# Tuning a minibinder against a bacterial ASCH domain protein

The target is a bacterial protein containing an ASCH domain. Its binding site combines a stretch of strands and loops rich in aspartate and arginine with a neighboring patch of aromatic side chains flanked by charges.

Target sequence: MTIWESGRESKLLDDIIAGRKTVEGRLKRGKFAQYCVGDIIKLRRDIRDQDGVLCDGELDQARVKIVVIREYPNFLSLCQAEGYRRVIPHAASVVEAADEYNKYYSTNEQVDCGVLAVEIRTVHC

The starting design, a helical minibinder of 66 residues: QSLLDKAFEVIEKMFEKKGMDKKALEKAKKKFKAAVKKSKKSAKTMLKDLEEDEDDFLRRFAGPSQ

The two are predicted to dock like this:
Amino acid sequence: MTIWESGRESKLLDDIIAGRKTVEGRLKRGKFAQYCVGDIIKLRRDIRDQDGVLCDGELDQARVKIVVIREYPNFLSLCQAEGYRRVIPHAASVVEAADEYNKYYSTNEQVDCGVLAVEIRTVHC
Amino acid sequence: QSLLDKAFEVIEKMFEKKGMDKKALEKAKKKFKAAVKKSKKSAKTMLKDLEEDEDDFLRRFAGPSQ
């Protein structure tokens, strides 16, 4: 079991705490390729400053456990299979949800790495 | 200043590889420059962080995503 620490923008953190967002999409590379079921992520509440930069905020505002990891060839198929509102709660469609990723991650990157649906559950420690 | 110019080259190559548009590139560069000015970290440290964790960079400087 590994304990990770990571930040989330305040609105997204609220979605996680409320149970609206139960799945996170990631490219299968770097630290995300090292995620294991049973790992804990301690979430800080990151704050966007006046320049639009997401800055480290208040530590340990929530904790989530990784309960399942599923692989997909791309973010569109991930959002379709998982239910796009569980991934991007504010999206109006599966395409809109996938676009939150596709604007930053190319088709080639997704094909090369694969993508992970990381299902999370809030926990009390 | 040359460390900031080097960081911009890294960001430019990252965005070119990903096919991201030029407007998004210029916004990210502006945000990164502002963060370097405000940070207690040296520009050298921030360049290293940028090179080592592309996903963290995109989250912080390219706008909301996830």

All structures here are computed, and every reported effect reflects a prediction about the interface rather than a measurement. Each variant mutates the parent, meaning the best binder so far, and replaces it only by ranking better.

## Helix 1 and the target's Glu109

Lys17→Ala ranks about the same as the parent. This helix 1 lysine only grazes the target's Glu109, and alanine makes no steady contact, so there seems little to lose. A backbone hydrogen bond from binder Ala62 to target Tyr104 also disappears without evident cost.

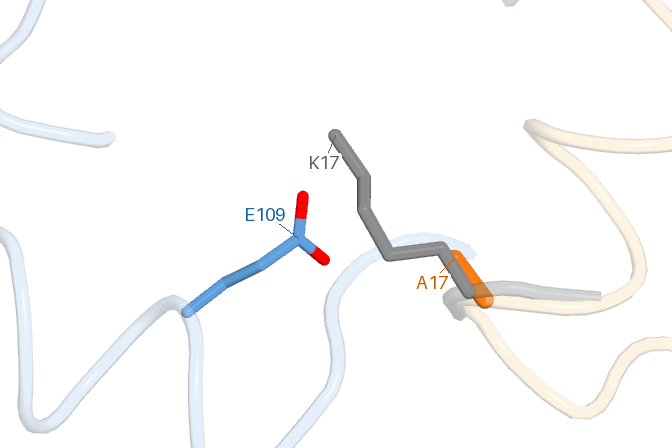
Lys17→Ala near target Glu109, with the old side chain in gray, the new one in orange and target residues in blue. The close-ups each come from a single predicted structure, whose polar contacts are dashed; the text goes by what most predictions agree on, which may be fewer bonds.

Pairing Lys17→Thr with Lys18→Arg also leaves the ranking essentially unchanged. The binder's Lys18 lies near target Arg29, forms a salt bridge with target Glu109 and hydrogen-bonds to the backbone of target Tyr104. Arginine loses that hydrogen bond but keeps the salt bridge, which may be why the pair is tolerated. The threonine finds no steady partner.

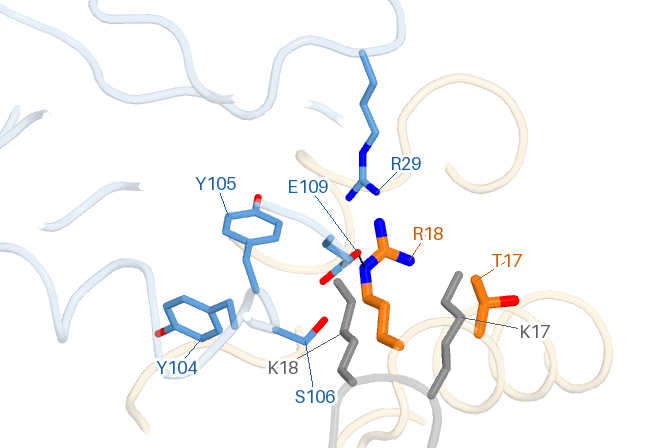
Lys17→Thr and Lys18→Arg with target Arg29, Tyr104 and Glu109.

Lys18→Tyr ranks worse. The binder can no longer be placed confidently on the target, so the tyrosine's contacts are unknown. A neutral ring cannot form a salt bridge with target Glu109, a plausible source of the loss.

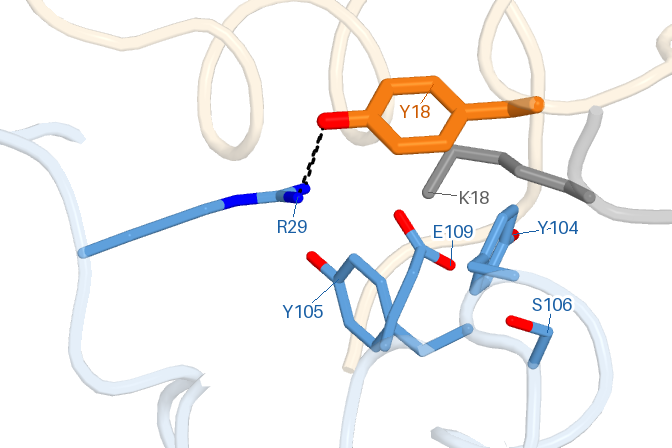
Lys18→Tyr beside target Arg29, Tyr104 and Glu109.

## Helix 4, the tail and helix 2

The Glu54→Phe variant ranks worse, again with an uncertain binding pose. In the parent, this helix 4 glutamate forms a salt bridge with target Arg29 while sitting near the like charge of target Glu109. Phenylalanine removes both the attraction and the repulsion, and the attraction appears to matter more.

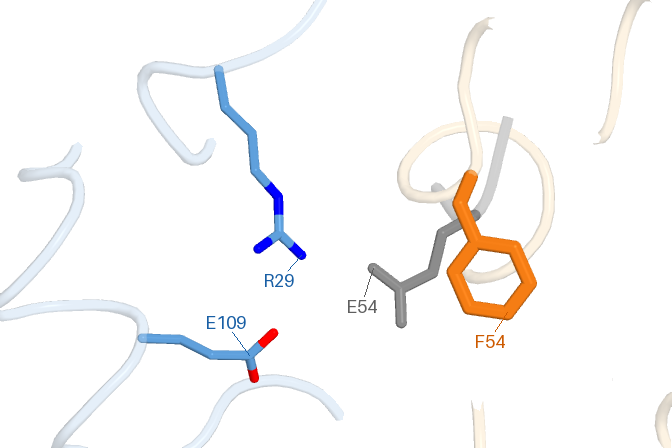
Glu54→Phe with target Arg29 and Glu109.

Gly63→Tyr, in the tail after helix 4, ranks worse too. The glycine just brushes the target's Arg48 and Tyr104, and the variant yields no reliable complex. The tail may need glycine's small size or backbone freedom here.

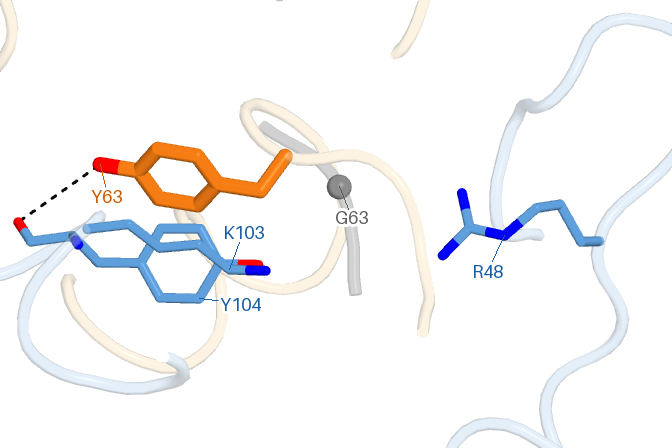
Gly63→Tyr near target Arg48, Lys103 and Tyr104.

With Lys31→Asn in helix 2, the design ranks worse. The lysine rests against the target's Gly52 and Val53. Asparagine may be too short to do the same, although the predicted arrangement is too uncertain to confirm this.

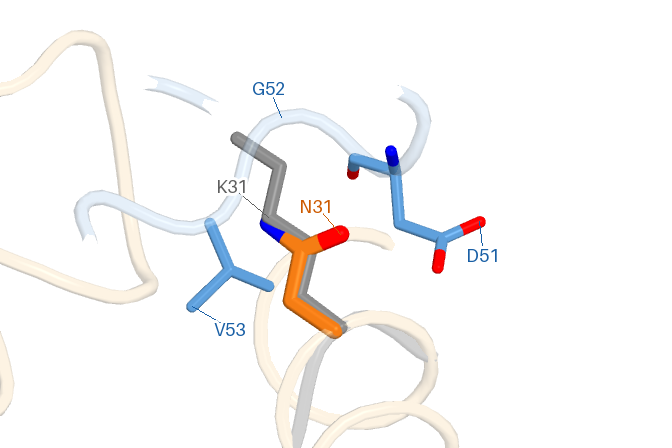
Lys31→Asn laid onto the parent's pose, with target Asp51, Gly52 and Val53.

Phe57→Leu also ranks worse and leaves the binder's placement in doubt. This helix 4 phenylalanine has no steady contact with the target, so the interface does not explain the result. The ring might support the binder's own fold.

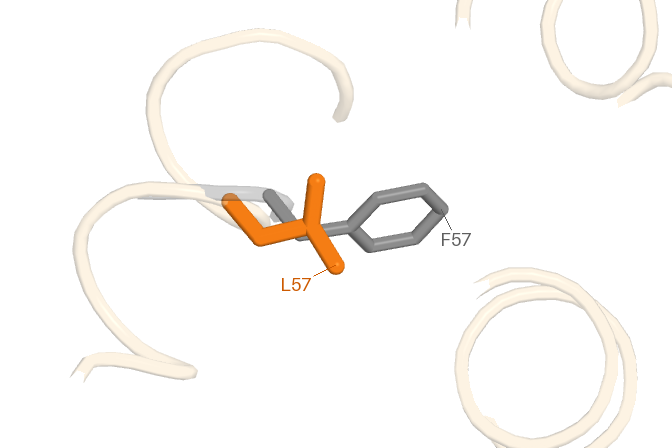
Phe57→Leu, with no target residue close enough to be drawn.

Lys31→Arg ranks far better and becomes the parent. Arginine keeps the packing against target Gly52 and Val53 and adds a hydrogen bond to the backbone of target Asp51. Its long side chain ends in several hydrogen-bond donors, well suited to an exposed loop carbonyl. That gain apparently outweighs the nearby positive charge of target Arg48 and the lost packing between binder Asp55 and target Tyr105. Asparagine can donate hydrogen bonds too, so reach, perhaps helped by charge, probably separates the two.

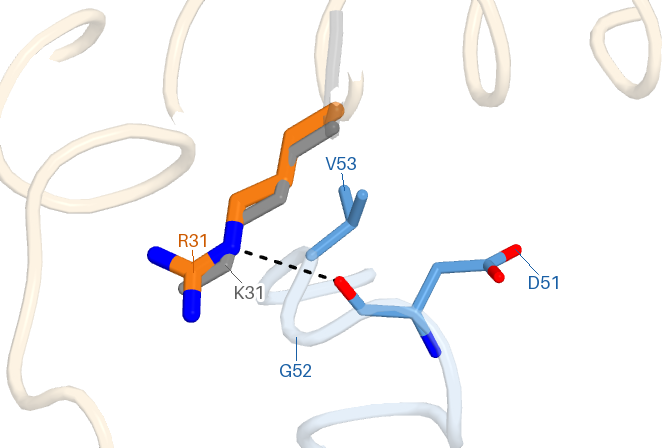
Lys31→Arg beside target Asp51, Gly52 and Val53.

## Around the target's Tyr104 and Val53

Ser65→Pro ranks level with the parent and is not kept. The serine, in the binder's tail, has no lasting contact, whereas proline settles against target Tyr104. Binder Arg59 meanwhile loses its packing against target Gly7, so gain and loss may cancel.

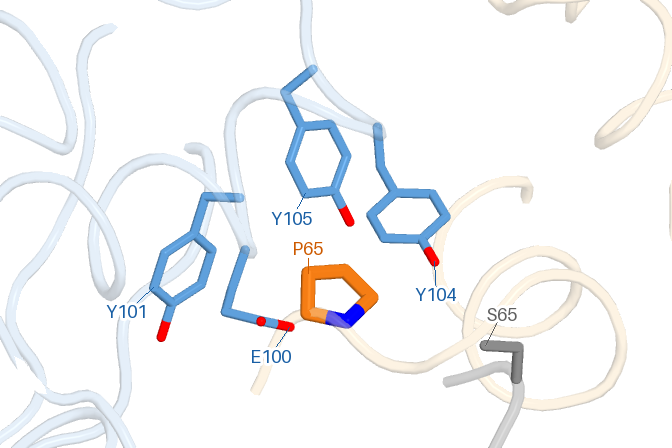
Ser65→Pro with target Glu100, Tyr101, Tyr104 and Tyr105, the parent laid onto the new pose.

Phe61→Tyr ranks better and is carried forward. Both rings lie against target Val53 from helix 4, and the hydroxyl gains no steady partner, so the contacts leave the improvement unexplained. A more polar ring may suit a partly exposed position.

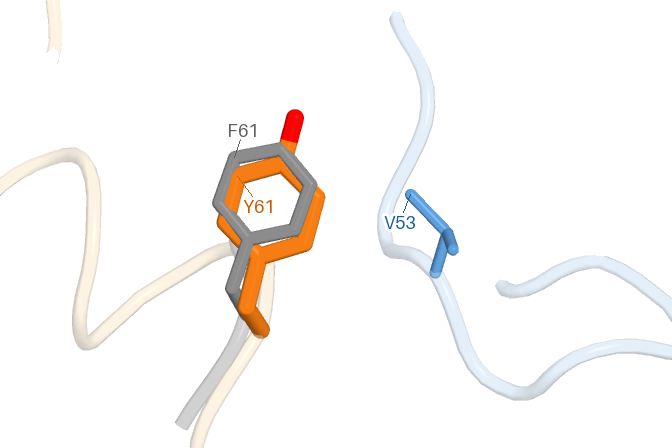
Phe61→Tyr next to target Val53.

## The charged face of helix 4 and its neighbors

Glu54→Pro ranks worse. The salt bridge to target Arg29 disappears with nothing in its place, and packing is lost between binder Ala35 and target Val53 and between binder Arg59 and target Gly7. Proline can distort a helix, but since phenylalanine also ranks worse here, the missing negative charge is the simpler shared explanation.

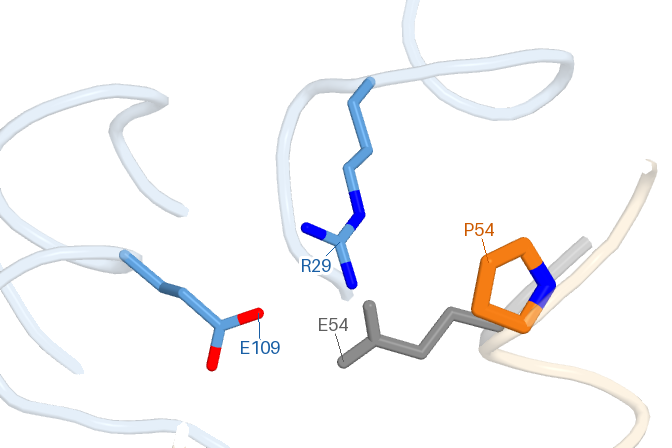
Glu54→Pro near target Arg29 and Glu109.

Together, Glu54→Arg and Arg60→Lys rank far worse. The new Arg54 gains a salt bridge to target Glu109 but faces target Arg29 with a like charge. The new Lys60 keeps the backbone-to-backbone hydrogen bond with target Leu54, yet loses arginine's side-chain bond to that backbone and its salt bridge to target Asp56. Binder Lys18 also gives up its hydrogen bond, and binder Ala35 its packing. Either mutation could be costly, and this variant cannot separate them.

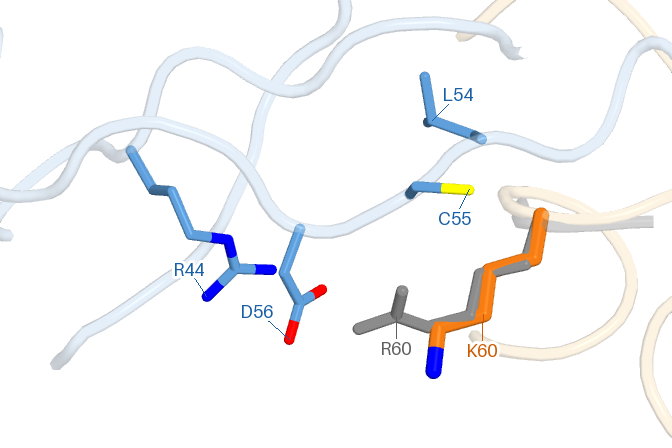
Arg60→Lys with target Arg44, Leu54, Cys55 and Asp56.

Combining Ala62→Leu with Ser65→Pro ranks better, and both enter the parent. Leucine, at the end of helix 4, still packs against target Tyr104, though without alanine's backbone hydrogen bond. Where the serine makes only glancing contacts, proline nestles among the target's Ile88, Glu100, Tyr101 and Tyr104. The rest of the tail follows, with binder Pro64 meeting target Tyr104 and binder Gln66 meeting target Leu12 and Arg26.

Proline rings pack well against aromatic faces, which may help seat the tail. Ser65→Pro alone makes no difference on an earlier parent, however, and Ala62→Leu is not tested alone, so the credit belongs to the pair.

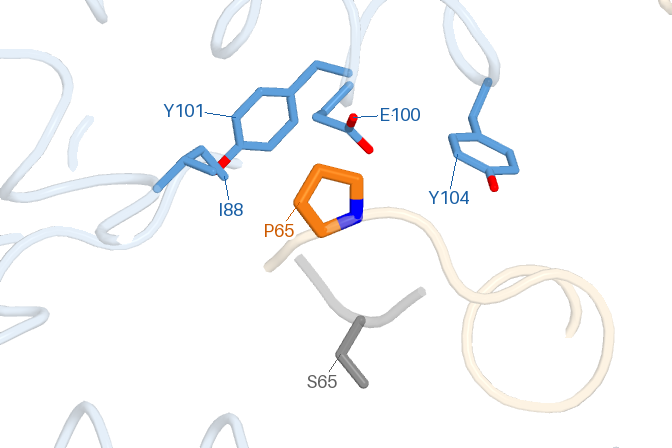
Ser65→Pro with target Ile88, Glu100, Tyr101 and Tyr104, the parent laid onto the new pose.

## Basic residues on helices 1 and 4

The variant carrying Lys18→Ala and Arg59→Gln ranks far worse. Alanine gives up the salt bridge to target Glu109 and the hydrogen bond to target Tyr104. In this parent, binder Arg59 hydrogen-bonds to the backbone of target Gly7, packs against target Gly7 and Leu54, and pairs with target Asp46. Glutamine only skims the surface. Binder Gln66 trades some contacts for hydrogen bonds to the target's Gly7, Glu9 and Arg26, evidently too little to compensate.

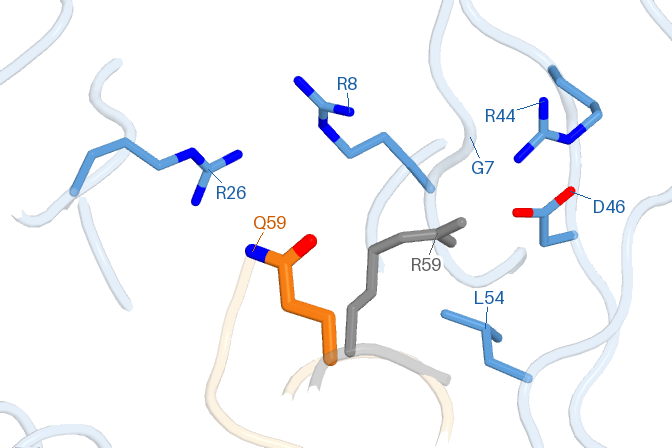
Arg59→Gln among target Gly7, Arg26, Asp46 and Leu54.

On its own, Arg59→Gln ranks worse. A backbone hydrogen bond to target Arg48 replaces the arginine's whole network, and binder Gln66 shifts again, losing its bond to target Tyr101. Arginine's length and charge probably both count. The drop is smaller than for the double mutation, which suggests that binder Lys18 contributes as well.

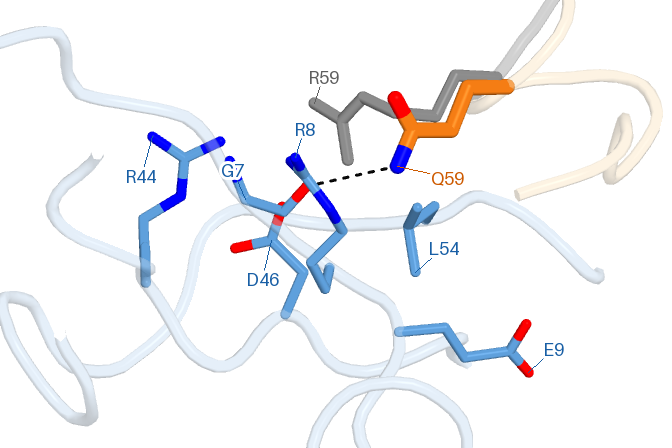
Arg59→Gln beside target Gly7, Arg44, Asp46 and Leu54.

Lys17→Ala with Lys18→Ala ranks worse. The new Ala17 gains a backbone hydrogen bond to target Ser106, but Ala18 retains only faint contact with target Tyr104 and Glu109. Because Lys17→Ala alone is neutral in the starting design, losing the lysine at position 18 is the likelier cause.

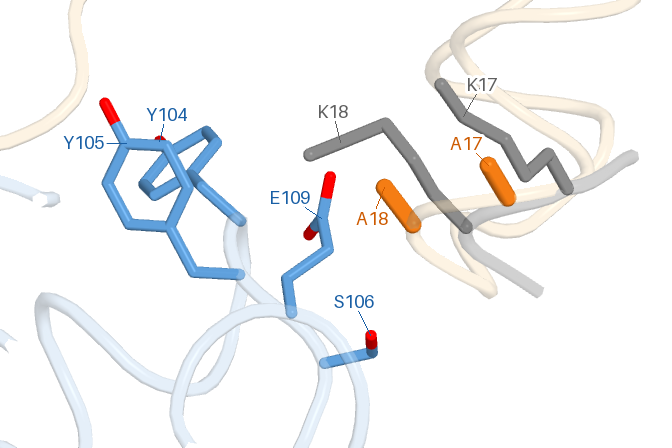
Lys17→Ala and Lys18→Ala with target Tyr104, Tyr105, Ser106 and Glu109.

## The whole interface

The best design carries Lys31→Arg, Phe61→Tyr, Ala62→Leu and Ser65→Pro. It ranks far better than the start, and its interface is predicted with confidence.

Its sequence: QSLLDKAFEVIEKMFEKKGMDKKALEKAKKRFKAAVKKSKKSAKTMLKDLEEDEDDFLRRYLGPPQ

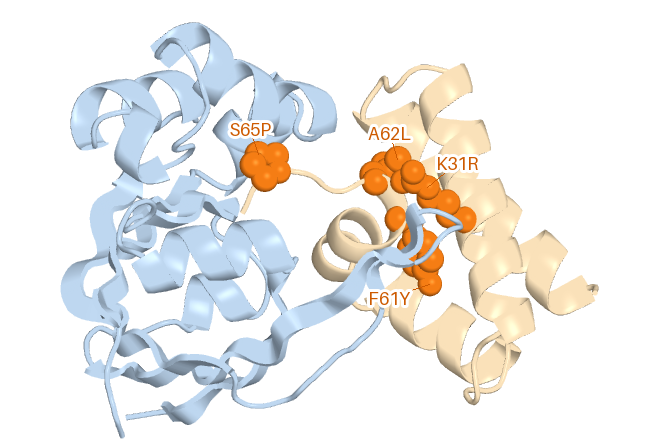
The whole complex, with the target in pale blue, the binder in pale orange and side chains that differ from the start as orange spheres.

The predictions favor a binder that meets the target's Asp46 to Asp56 stretch with long, basic side chains. The binder's Arg31, Arg59 and Arg60 all hydrogen-bond to target backbone, and its Lys38, Arg59 and Arg60 pair with aspartates. Against target Val53, tyrosine is preferred to phenylalanine at binder position 61.

Across the site, they favor acids at binder positions 54 and 55, facing target Arg29, and lysine or arginine at position 18, facing target Glu109. The patch around target Tyr101, Tyr104 and Tyr105 takes nonpolar partners: the binder's Met20, Leu58 and Pro64, along with the Leu62 and Pro65 pair.

The predictions weigh against removing the charge at binder position 18, 54 or 59, shortening the side chain at 31, and putting a bulky ring in place of Gly63. They also favor keeping the binder's Phe57, even though it makes no steady contact with the target.